A minibinder for a probable salivary peptide of Copidosoma floridanum

The target is probable salivary secreted peptide isoform X1 from the wasp Copidosoma floridanum; the sequence used may represent one domain of it. Its site comprises a largely hydrophobic N-terminal helix and a neighbouring patch of strands and loops.

Target sequence: MYGWMKTLVQLSALLVAVDCGRMRTSFEVGHRHPAENLVEHAEEKGRGSPDYSLSFSRTYVGDNYQVITMVAVKDVIASGGGAYAAIVAGGPGQTYVTLTYTVLRHADFHYEVKVYGKPPAFHKIP

Starting binder, a helical protein of 80 residues: SEMIRRLQAEAVELAEKAIREFEAEPPGSVPNAELIEGARILLALAQRLAESEGIEERLLRQLREVMRRTRAYIARLEAQ

Backbone model:
Amino acid sequence: MYGWMKTLVQLSALLVAVDCGRMRTSFEVGHRHPAENLVEHAEEKGRGSPDYSLSFSRTYVGDNYQVITMVAVKDVIASGGGAYAAIVAGGPGQTYVTLTYTVLRHADFHYEVKVYGKPPAFHKIP
Amino acid sequence: SEMIRRLQAEAVELAEKAIREFEAEPPGSVPNAELIEGARILLALAQRLAESEGIEERLLRQLREVMRRTRAYIARLEAQ
């Protein structure tokens, strides 16, 4: 791969993060419900690059049936490690959620992701 | 936010690196059509970054220079 091709790919990926105005270290979206189930419990961890910020996406589908009620994204590095996350697709009301993660140069990241859902309701009887 | 400003600055660094890499490409190593297409992608990405919310004027000046160099590069290839 030509050097300028690699650099353009890196630049394009970083622009996704720049365009996302909702990036945060930790956040929750949606509401907890008494009848909810934990449909996804994931851990995302590693080291960033010494040379570049990294941006990547993960899609969490749980059981691909239950409707998401709440997504909790927690940066478990106590002082904040220079990593950020945002929802870019799906989330509460959908059966999936896609997060984008951005890890600044020289940063570590360690995220715990919990997705809660409940079965779709049946609304048929007037 | 401070995070977005840091990412914008890093993206400008990548744009500057990209135009340097185009300019350093050995003659004849890549078909001119491919170089022109790649350089047009760089222009589009640089313009998109220049339009990003809250970008500092210092970074805008650097991006305008990247875009100027990229257009000049394309023009040189098209004149061959």
């Amino acid at each position: 791969m030509y050097g300028w091709m690699k650099t353009l790919v890196q630049l394009s990926a970083l622009l996704v993060a720049v365009d996302c105005g909702r990036m945060r270290t930790s956040f929750e979206v949606g509401h907890r419900h008494p009848a909810e189930n934990l449909v996804e419990h994931a851990e995302e961890k590693g080291r960033g690059s010494p040379d570049y910020s990294l941006s990547f996406s993960r899609t969490y589908v749980g059981d691909n049936y239950q409707v998401i009620t709440m997504v909790a994204v927690k940066d478990v590095i106590a002082s904040g490690g220079g990593a950020y996350a945002a929802i870019v697709a799906g989330g509460p009301g959908q059966t999936y959620v896609t997060l984008t993660y951005t890890v600044l140069r020289h940063a570590d990241f360690h995220y715990e992701v919990k997705v809660y859902g409940k079965p779709p309701a049946f609304h048929k009887i007037p | 936010s401070e995070m977005i400003r840091r990412l914008q600055a890093e993206a400008v660094e990548l744009a500057e690196k990209a135009i340097r890499e185009f300019e350093a490409e050995p003659p004849g190593s890549v078909p001119n059509a491919e170089l022109i297409e790649g350089a047009r992608i760089l222009l589009a990405l640089a313009q998109r970054l220049a339009e990003s919310e809250g970008i500092e004027e210092r970074l805008l000046r650097q991006l305008r220079e990247v875009m100027r160099r990229t257009r000049a590069y394309i023009a040189r290839l098209e004149a061959q």

All structures and binding outcomes described here are computed predictions, and none is an experimental measurement.

In the starting model, the binder's first helix runs from target Met23 and Tyr84, past Ser53 and Arg105, to Thr7 and Trp4. Its second helix lies along target Leu8, Leu11 and Leu15. Each step introduces mutations into the best design so far, called the reference, and is judged against it.

Step 1. Histidine in place of binder Glu10, asparagine in place of Glu34, glutamate in place of Leu49 and isoleucine in place of Ser52 are together predicted to be deleterious. His10 finds a hydrogen bond to target Ser55, but gives up those to Ser53 and the salt bridge with Arg105. Binder Glu49 also sets a charge against target Leu15. Either change could explain the loss, while the other two positions hardly meet the target.

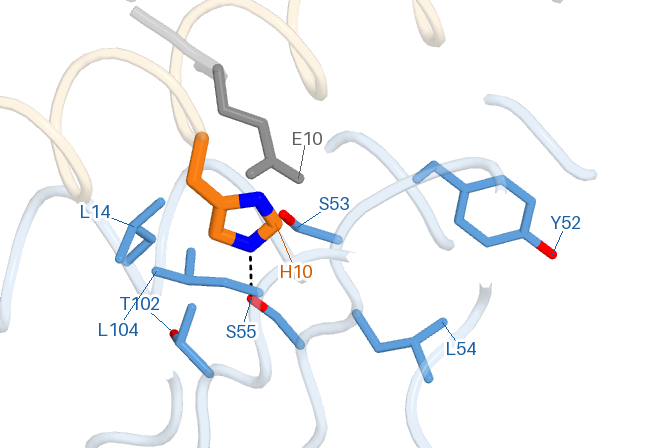
Histidine in place of binder Glu10 near target Ser53, Ser55 and Leu104, with the old side chain gray, the new one orange and target residues blue. Dashes in these pictures mark polar contacts in a single prediction; the text counts only contacts that most of the models share.

Step 2. With alanine in place of binder Val30 and glutamine in place of Leu45, the predicted effect is neutral. Ala30, in a loop, still touches target Tyr2, which gains a hydrogen bond from the backbone of binder Ser29. On the second helix, Gln45 stays against target Leu11 and Leu15 and bonds to the backbone of Leu8, perhaps offsetting its greater polarity. The reference is unchanged.

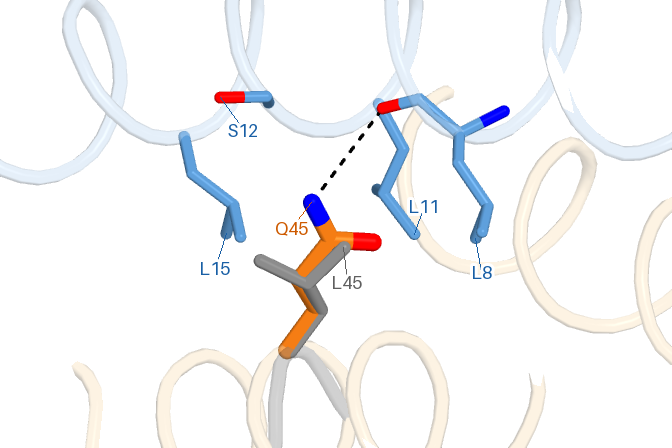
Glutamine in place of binder Leu45, beside target Leu8, Leu11, Ser12 and Leu15.

Step 3. Arginine in place of binder Met3, asparagine in place of Lys17, serine in place of Ala18 and methionine in place of Val30 are predicted to be strongly deleterious. In the reference, Met3 rests on target Met23 and Tyr84, and binder Lys17 and Ala18 cover target Thr7. More polar replacements may weaken both patches, but the variant cannot be placed reliably, so its contacts are unknown.

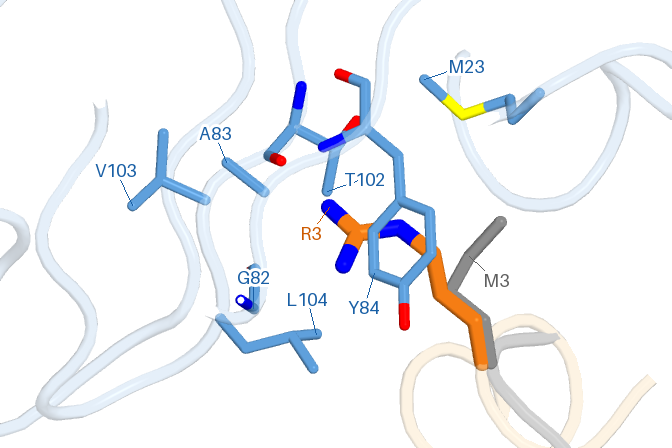
Arginine in place of binder Met3, with the variant laid onto the reference pose near target Met23, Tyr84 and Leu104.

Step 4. The binder takes lysine in place of Arg6, methionine in place of Lys17, glutamate in place of Leu35 and phenylalanine in place of Ile41, a set predicted to be neutral. Met17 loses a hydrogen bond to target Tyr52 but still covers Thr7. Binder positions 35 and 41 keep their respective partners, target Trp4 and Leu8. Preserved packing may explain the tolerance, and the mutations are not retained.

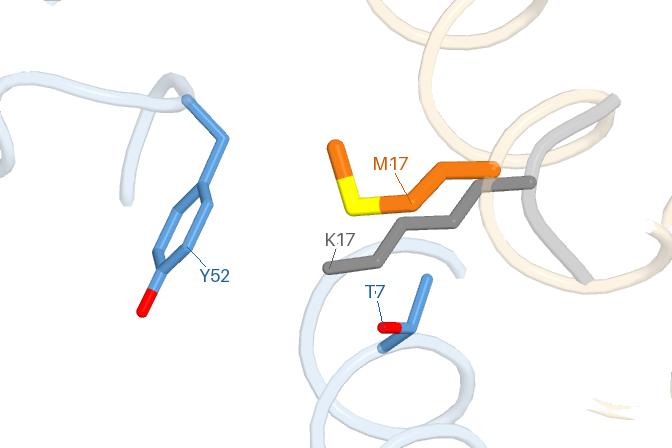
Methionine in place of binder Lys17, with target Thr7 and Tyr52.

Step 5. Phenylalanine in place of binder Arg6, paired with threonine in place of Leu49, is predicted to be deleterious. The ring finds no lasting partner, and the smaller Thr49 still meets target Leu15. Elsewhere, binder Leu7 leaves target Thr102, binder Glu10 loses a bond to target Ser53, and binder Leu14 leaves target Tyr52, suggesting a less well seated first helix.

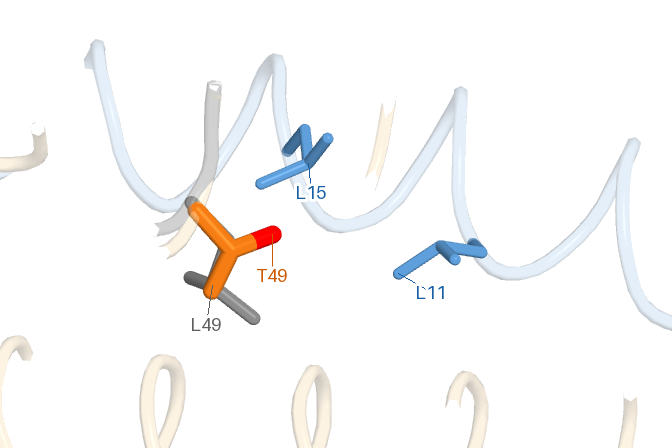
Threonine in place of binder Leu49 near target Leu11 and Leu15, with the old binder laid onto the new pose.

Step 6. For arginine in place of binder Ala11, arginine in place of Lys17, aspartate in place of Glu21 and isoleucine in place of Val30, the prediction is strongly deleterious. No dependable arrangement of the complex emerges. Ala11 sits close to target Leu11 and Leu14, where a long charged side chain may not fit. Aspartate might also fall short of the hydrogen bonds that Glu21 makes to target Thr7 and the Trp4 backbone.

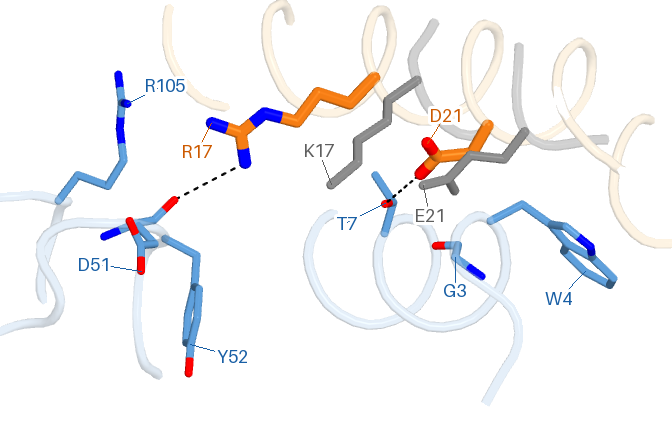
Aspartate in place of binder Glu21 and arginine in place of Lys17, near target Trp4, Thr7 and Tyr52.

Step 7. Glutamate in place of binder Arg6 and serine in place of Glu10 are predicted to be beneficial. Arg6 only grazes target Leu104, whereas Glu6 bonds to target Ser53 and takes over the salt bridge with Arg105. The compact Ser10 keeps the hydrogen bonds to target Ser53 and also bonds to Arg105, while binder Leu7 gains contact with target Leu14 and Ala17. Moving the acid by one helical turn seems to allow a closer fit, although neither mutation is tested alone. This variant becomes the reference.

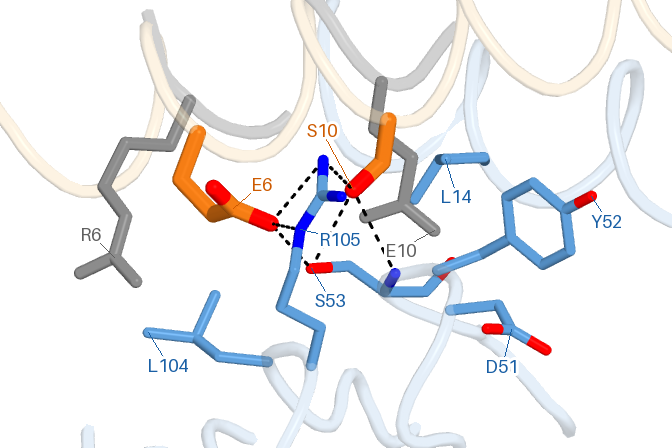
Serine in place of binder Glu10 and glutamate in place of Arg6, with target Tyr52, Ser53, Leu104 and Arg105.

Step 8. Asparagine in place of binder Glu6 and tyrosine in place of Phe22 have a strongly deleterious predicted effect. Asn6 bonds to target Tyr84 and touches Leu104, but the links from this position to target Ser53 and Arg105 disappear. Tyr22 lies on target Trp4 and Leu8, as phenylalanine does. The missing charge is a plausible cause, though a hydroxyl in that hydrophobic patch may also be costly.

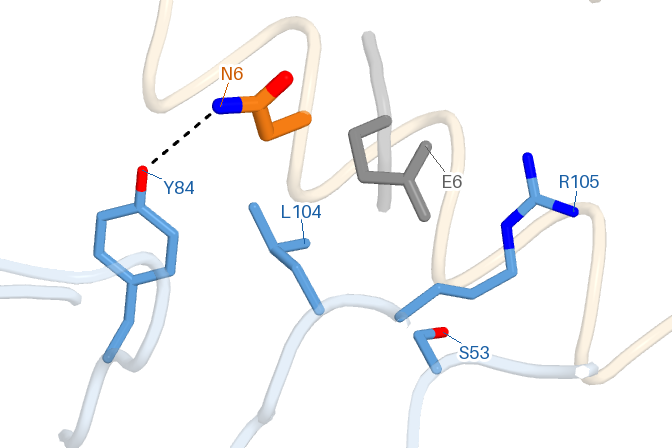
Asparagine in place of binder Glu6, among target Ser53, Tyr84, Leu104 and Arg105.

Step 9. A single mutation, valine in place of binder Leu7, is predicted to be beneficial. Leucine contacts target Leu14, Ala17 and Thr102, whereas valine settles against target Leu14 and Val18. The binder's own Leu14 now also reaches target Leu14. The shorter side chain apparently lets the two helices nest better, and Val7 joins the reference.

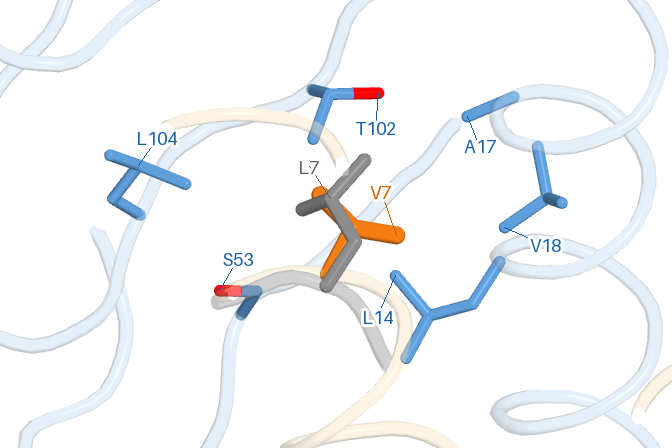
Valine in place of binder Leu7, with target Leu14, Ala17, Val18 and Thr102.

Step 10. Leucine in place of binder Val7, glutamate in place of Ser10, proline in place of Glu34 and lysine in place of Gln62 are predicted to be strongly deleterious. Leu7 trades the target helix for target Thr102. Glu10 reclaims target Arg105 while binder Glu6 loses it, suggesting that the acids compete for one partner. Positions 34 and 62 have little or no target contact, though proline could disturb the second helix.

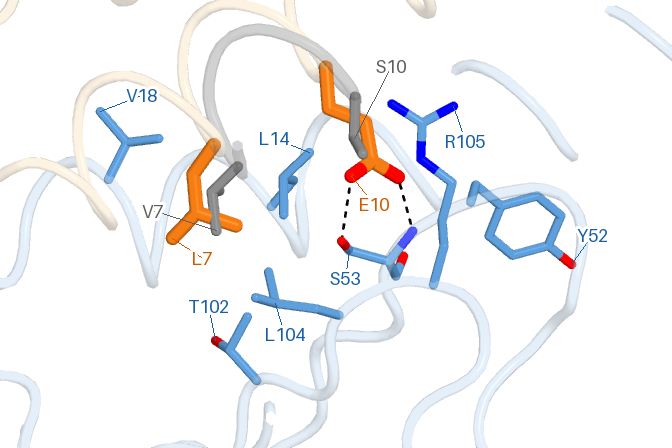
Glutamate in place of binder Ser10 and leucine in place of Val7, near target Val18, Ser53, Thr102 and Arg105.

Step 11. Leucine in place of binder Glu21 is predicted to be neutral. It preserves packing against target Gly3 and Trp4 while forfeiting hydrogen bonds to Thr7 and the Trp4 backbone, and binder Lys17 also loses its bond to target Thr7. These bonds may be worth little in competition with water, or hydrophobic contact may compensate. The reference keeps Glu21.

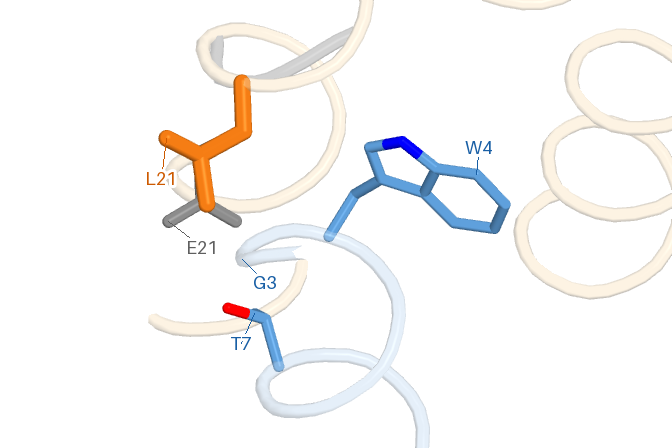
Leucine in place of binder Glu21, beside target Gly3, Trp4 and Thr7.

Step 12. With glutamate in place of binder Ala9 and tryptophan in place of Glu21, the prediction is again neutral. Position 9 remains at the fringe of target Arg105, forming no salt bridge. Trp21 covers target Gly3 and Trp4 much as leucine does, so extra bulk appears to bring no advantage. Neither mutation is kept.

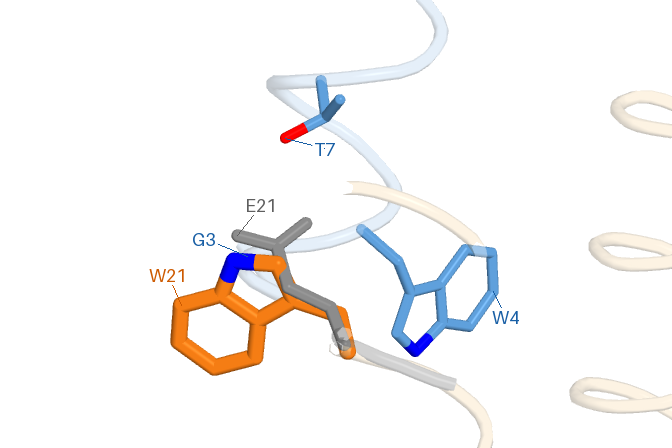
Tryptophan in place of binder Glu21, beside target Gly3, Trp4 and Thr7.

Step 13. Threonine in place of binder Ile4, leucine in place of Gln8, leucine in place of Ala18 and glutamate in place of Leu42 are predicted to be severely deleterious. The variant has no trustworthy pose, leaving only the old contacts as a guide. Ala18 lies against target Thr7, where leucine may be too large, and binder Leu42 meets target Leu8, a poor partner for a carboxylate.

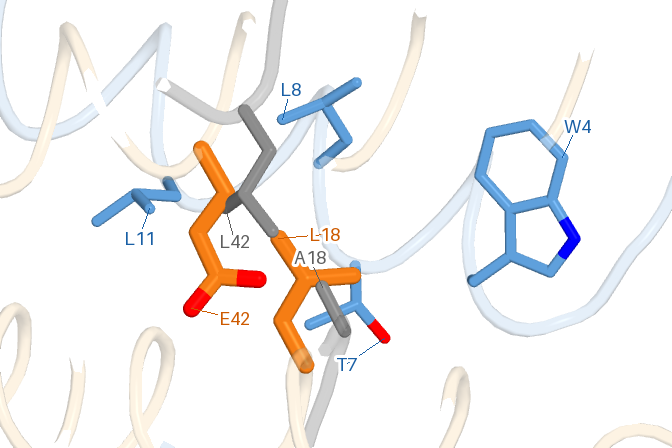
Leucine in place of binder Ala18 and glutamate in place of Leu42, with target Trp4, Thr7, Leu8 and Leu11.

Step 14. The binder takes proline in place of Met3, lysine in place of Ala9, alanine in place of Val30 and lysine in place of Gln62, a set predicted to be beneficial. Pro3, in the first helical turn where proline is readily tolerated, keeps target Tyr84 but releases Met23. Binder Ile4 now packs against target Gly21 and Met23. As in step 2, Ala30 is accompanied by a backbone bond from binder Ser29 to target Tyr2, and the lysines add no firm contact. The credit cannot be apportioned, and all four mutations enter the reference.

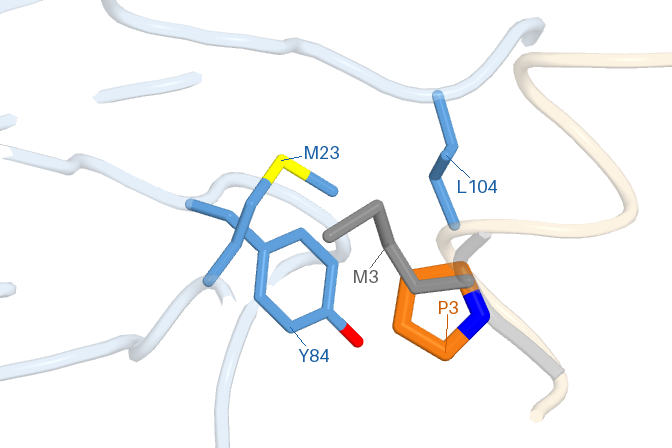
Proline in place of binder Met3, near target Met23, Tyr84 and Leu104.

Step 15. Leucine in place of binder Ile4 and threonine in place of Ser10 are predicted to be strongly deleterious. Leu4 shifts from target Gly21 and Met23 to Val18. Thr10 still bonds to the side chain of target Ser53, but no longer to its backbone or to Arg105, and binder Glu6 loses its salt bridge. The added methyl group may crowd this polar network, though the shift at position 4 could contribute.

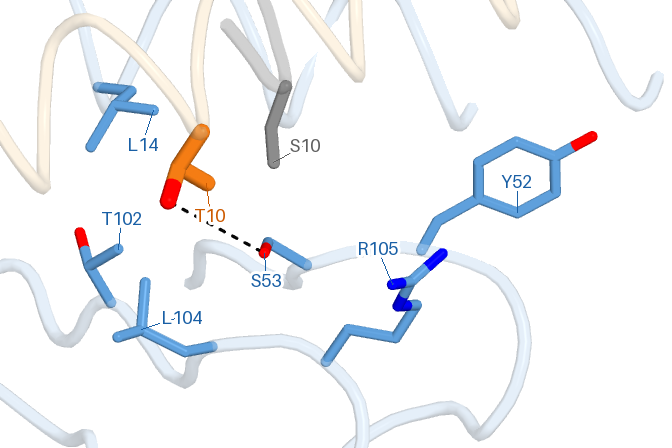
Threonine in place of binder Ser10, among target Leu14, Ser53, Leu104 and Arg105.

Step 16. For aspartate in place of binder Leu14, methionine in place of Glu34, arginine in place of Leu35 and alanine in place of Ile41, the predicted effect is strongly deleterious. Binder Leu14 nestles among target Thr7, Gln10, Leu11, Leu14 and Tyr52. Aspartate keeps only Tyr52 and pairs with target Arg105, which binder Glu6 loses. Arg35 and Ala41 scarcely reach target Trp4 and Leu8. Lost hydrophobic packing probably outweighs the new contacts of Met34 with target Tyr2, Trp4 and Met5.

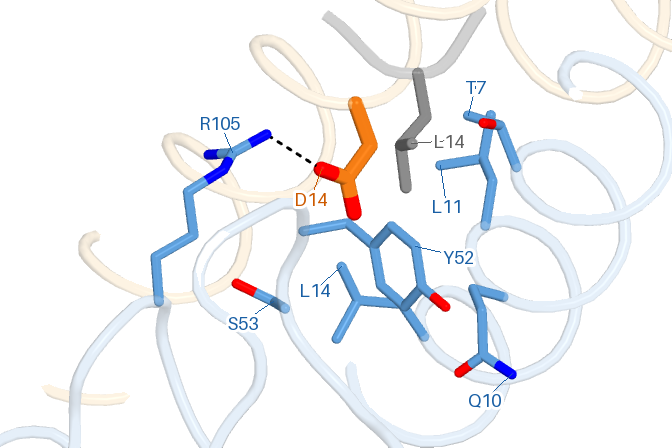
Aspartate in place of binder Leu14, with target Thr7, Gln10, Leu11, Tyr52 and Arg105.

Step 17. Methionine in place of binder Glu6, together with tyrosine in place of Phe22, is predicted to be strongly deleterious. Met6 retains contact with target Leu104 but cannot form the salt bridge with Arg105, while Tyr22 stays on target Trp4 and Leu8. This echoes step 8 and suggests that the acid matters. Both variants carry Tyr22, however, so a penalty from its hydroxyl cannot be excluded.

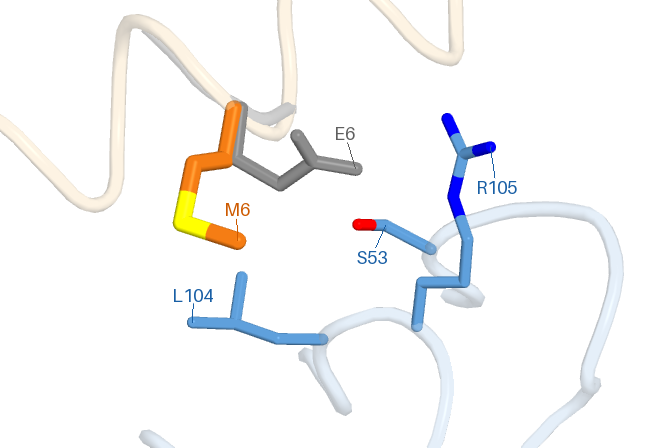
Methionine in place of binder Glu6, near target Ser53, Leu104 and Arg105.

Step 18. Aspartate in place of binder Ser10, methionine in place of Leu14, proline in place of Ala15 and phenylalanine in place of Ala30 are predicted to be severely deleterious. Asp10 pairs with target Arg105 as binder Glu6 loses it, recalling step 10. Met14 retains only target Gln10 and Leu11, and a mid-helix proline is likely to distort the binder. The broader contact of Phe30 with target Tyr2, Trp4 and Met5 does not rescue the set.

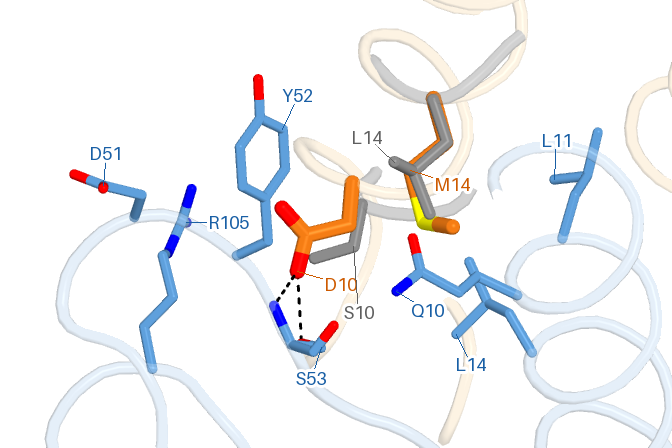
Methionine in place of binder Leu14 and aspartate in place of Ser10, with target Gln10, Leu11, Ser53 and Arg105.

The best design is the reference from step 14, which carries the mutations of steps 7, 9 and 14. It is predicted to be a far better binder than the starting design, and its interface is modelled with confidence.

Final binder: SEPIREVQKSAVELAEKAIREFEAEPPGSAPNAELIEGARILLALAQRLAESEGIEERLLRKLREVMRRTRAYIARLEAQ

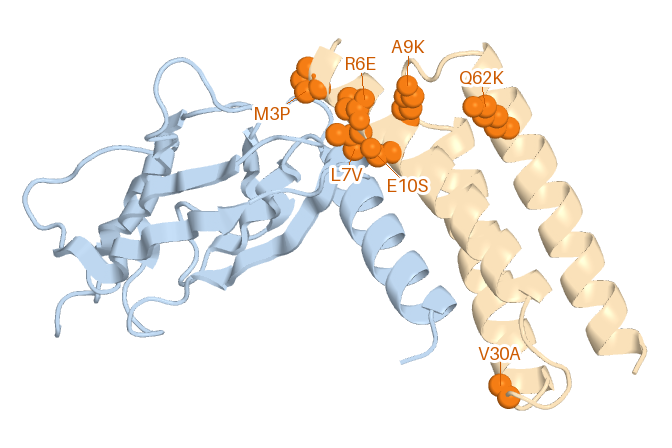
The final complex, with the target pale blue, the binder pale orange and side chains that differ from the start shown as orange spheres.

The predictions favor a first helix that combines a compact polar network with close hydrophobic packing. Glutamate at binder position 6 and serine at 10 together engage target Arg105 and Ser53. Valine at 7 fits against target Leu14 and Val18, and is the only gain traced to a single mutation. Leucine at binder position 14 spans the target helix and Tyr52. Binder Phe22, Leu42 and Leu49 supply nonpolar cover for target Trp4, Leu8 and Leu15, while binder Pro3, Ile4 and Ala30 suit the ends of the site. Positions 17, 21, 35, 41 and 45 appear more tolerant where packing survives.

The predictions disfavor designs that remove the acid at binder position 6, put a larger residue or second acid at 10, enlarge Ala11 or Ala18, or carry tyrosine at 22. The same holds for a charge at 14, 42 or 49 and for proline in the middle of the first helix. These cautions are inferences, because each comes from mutations made in combination.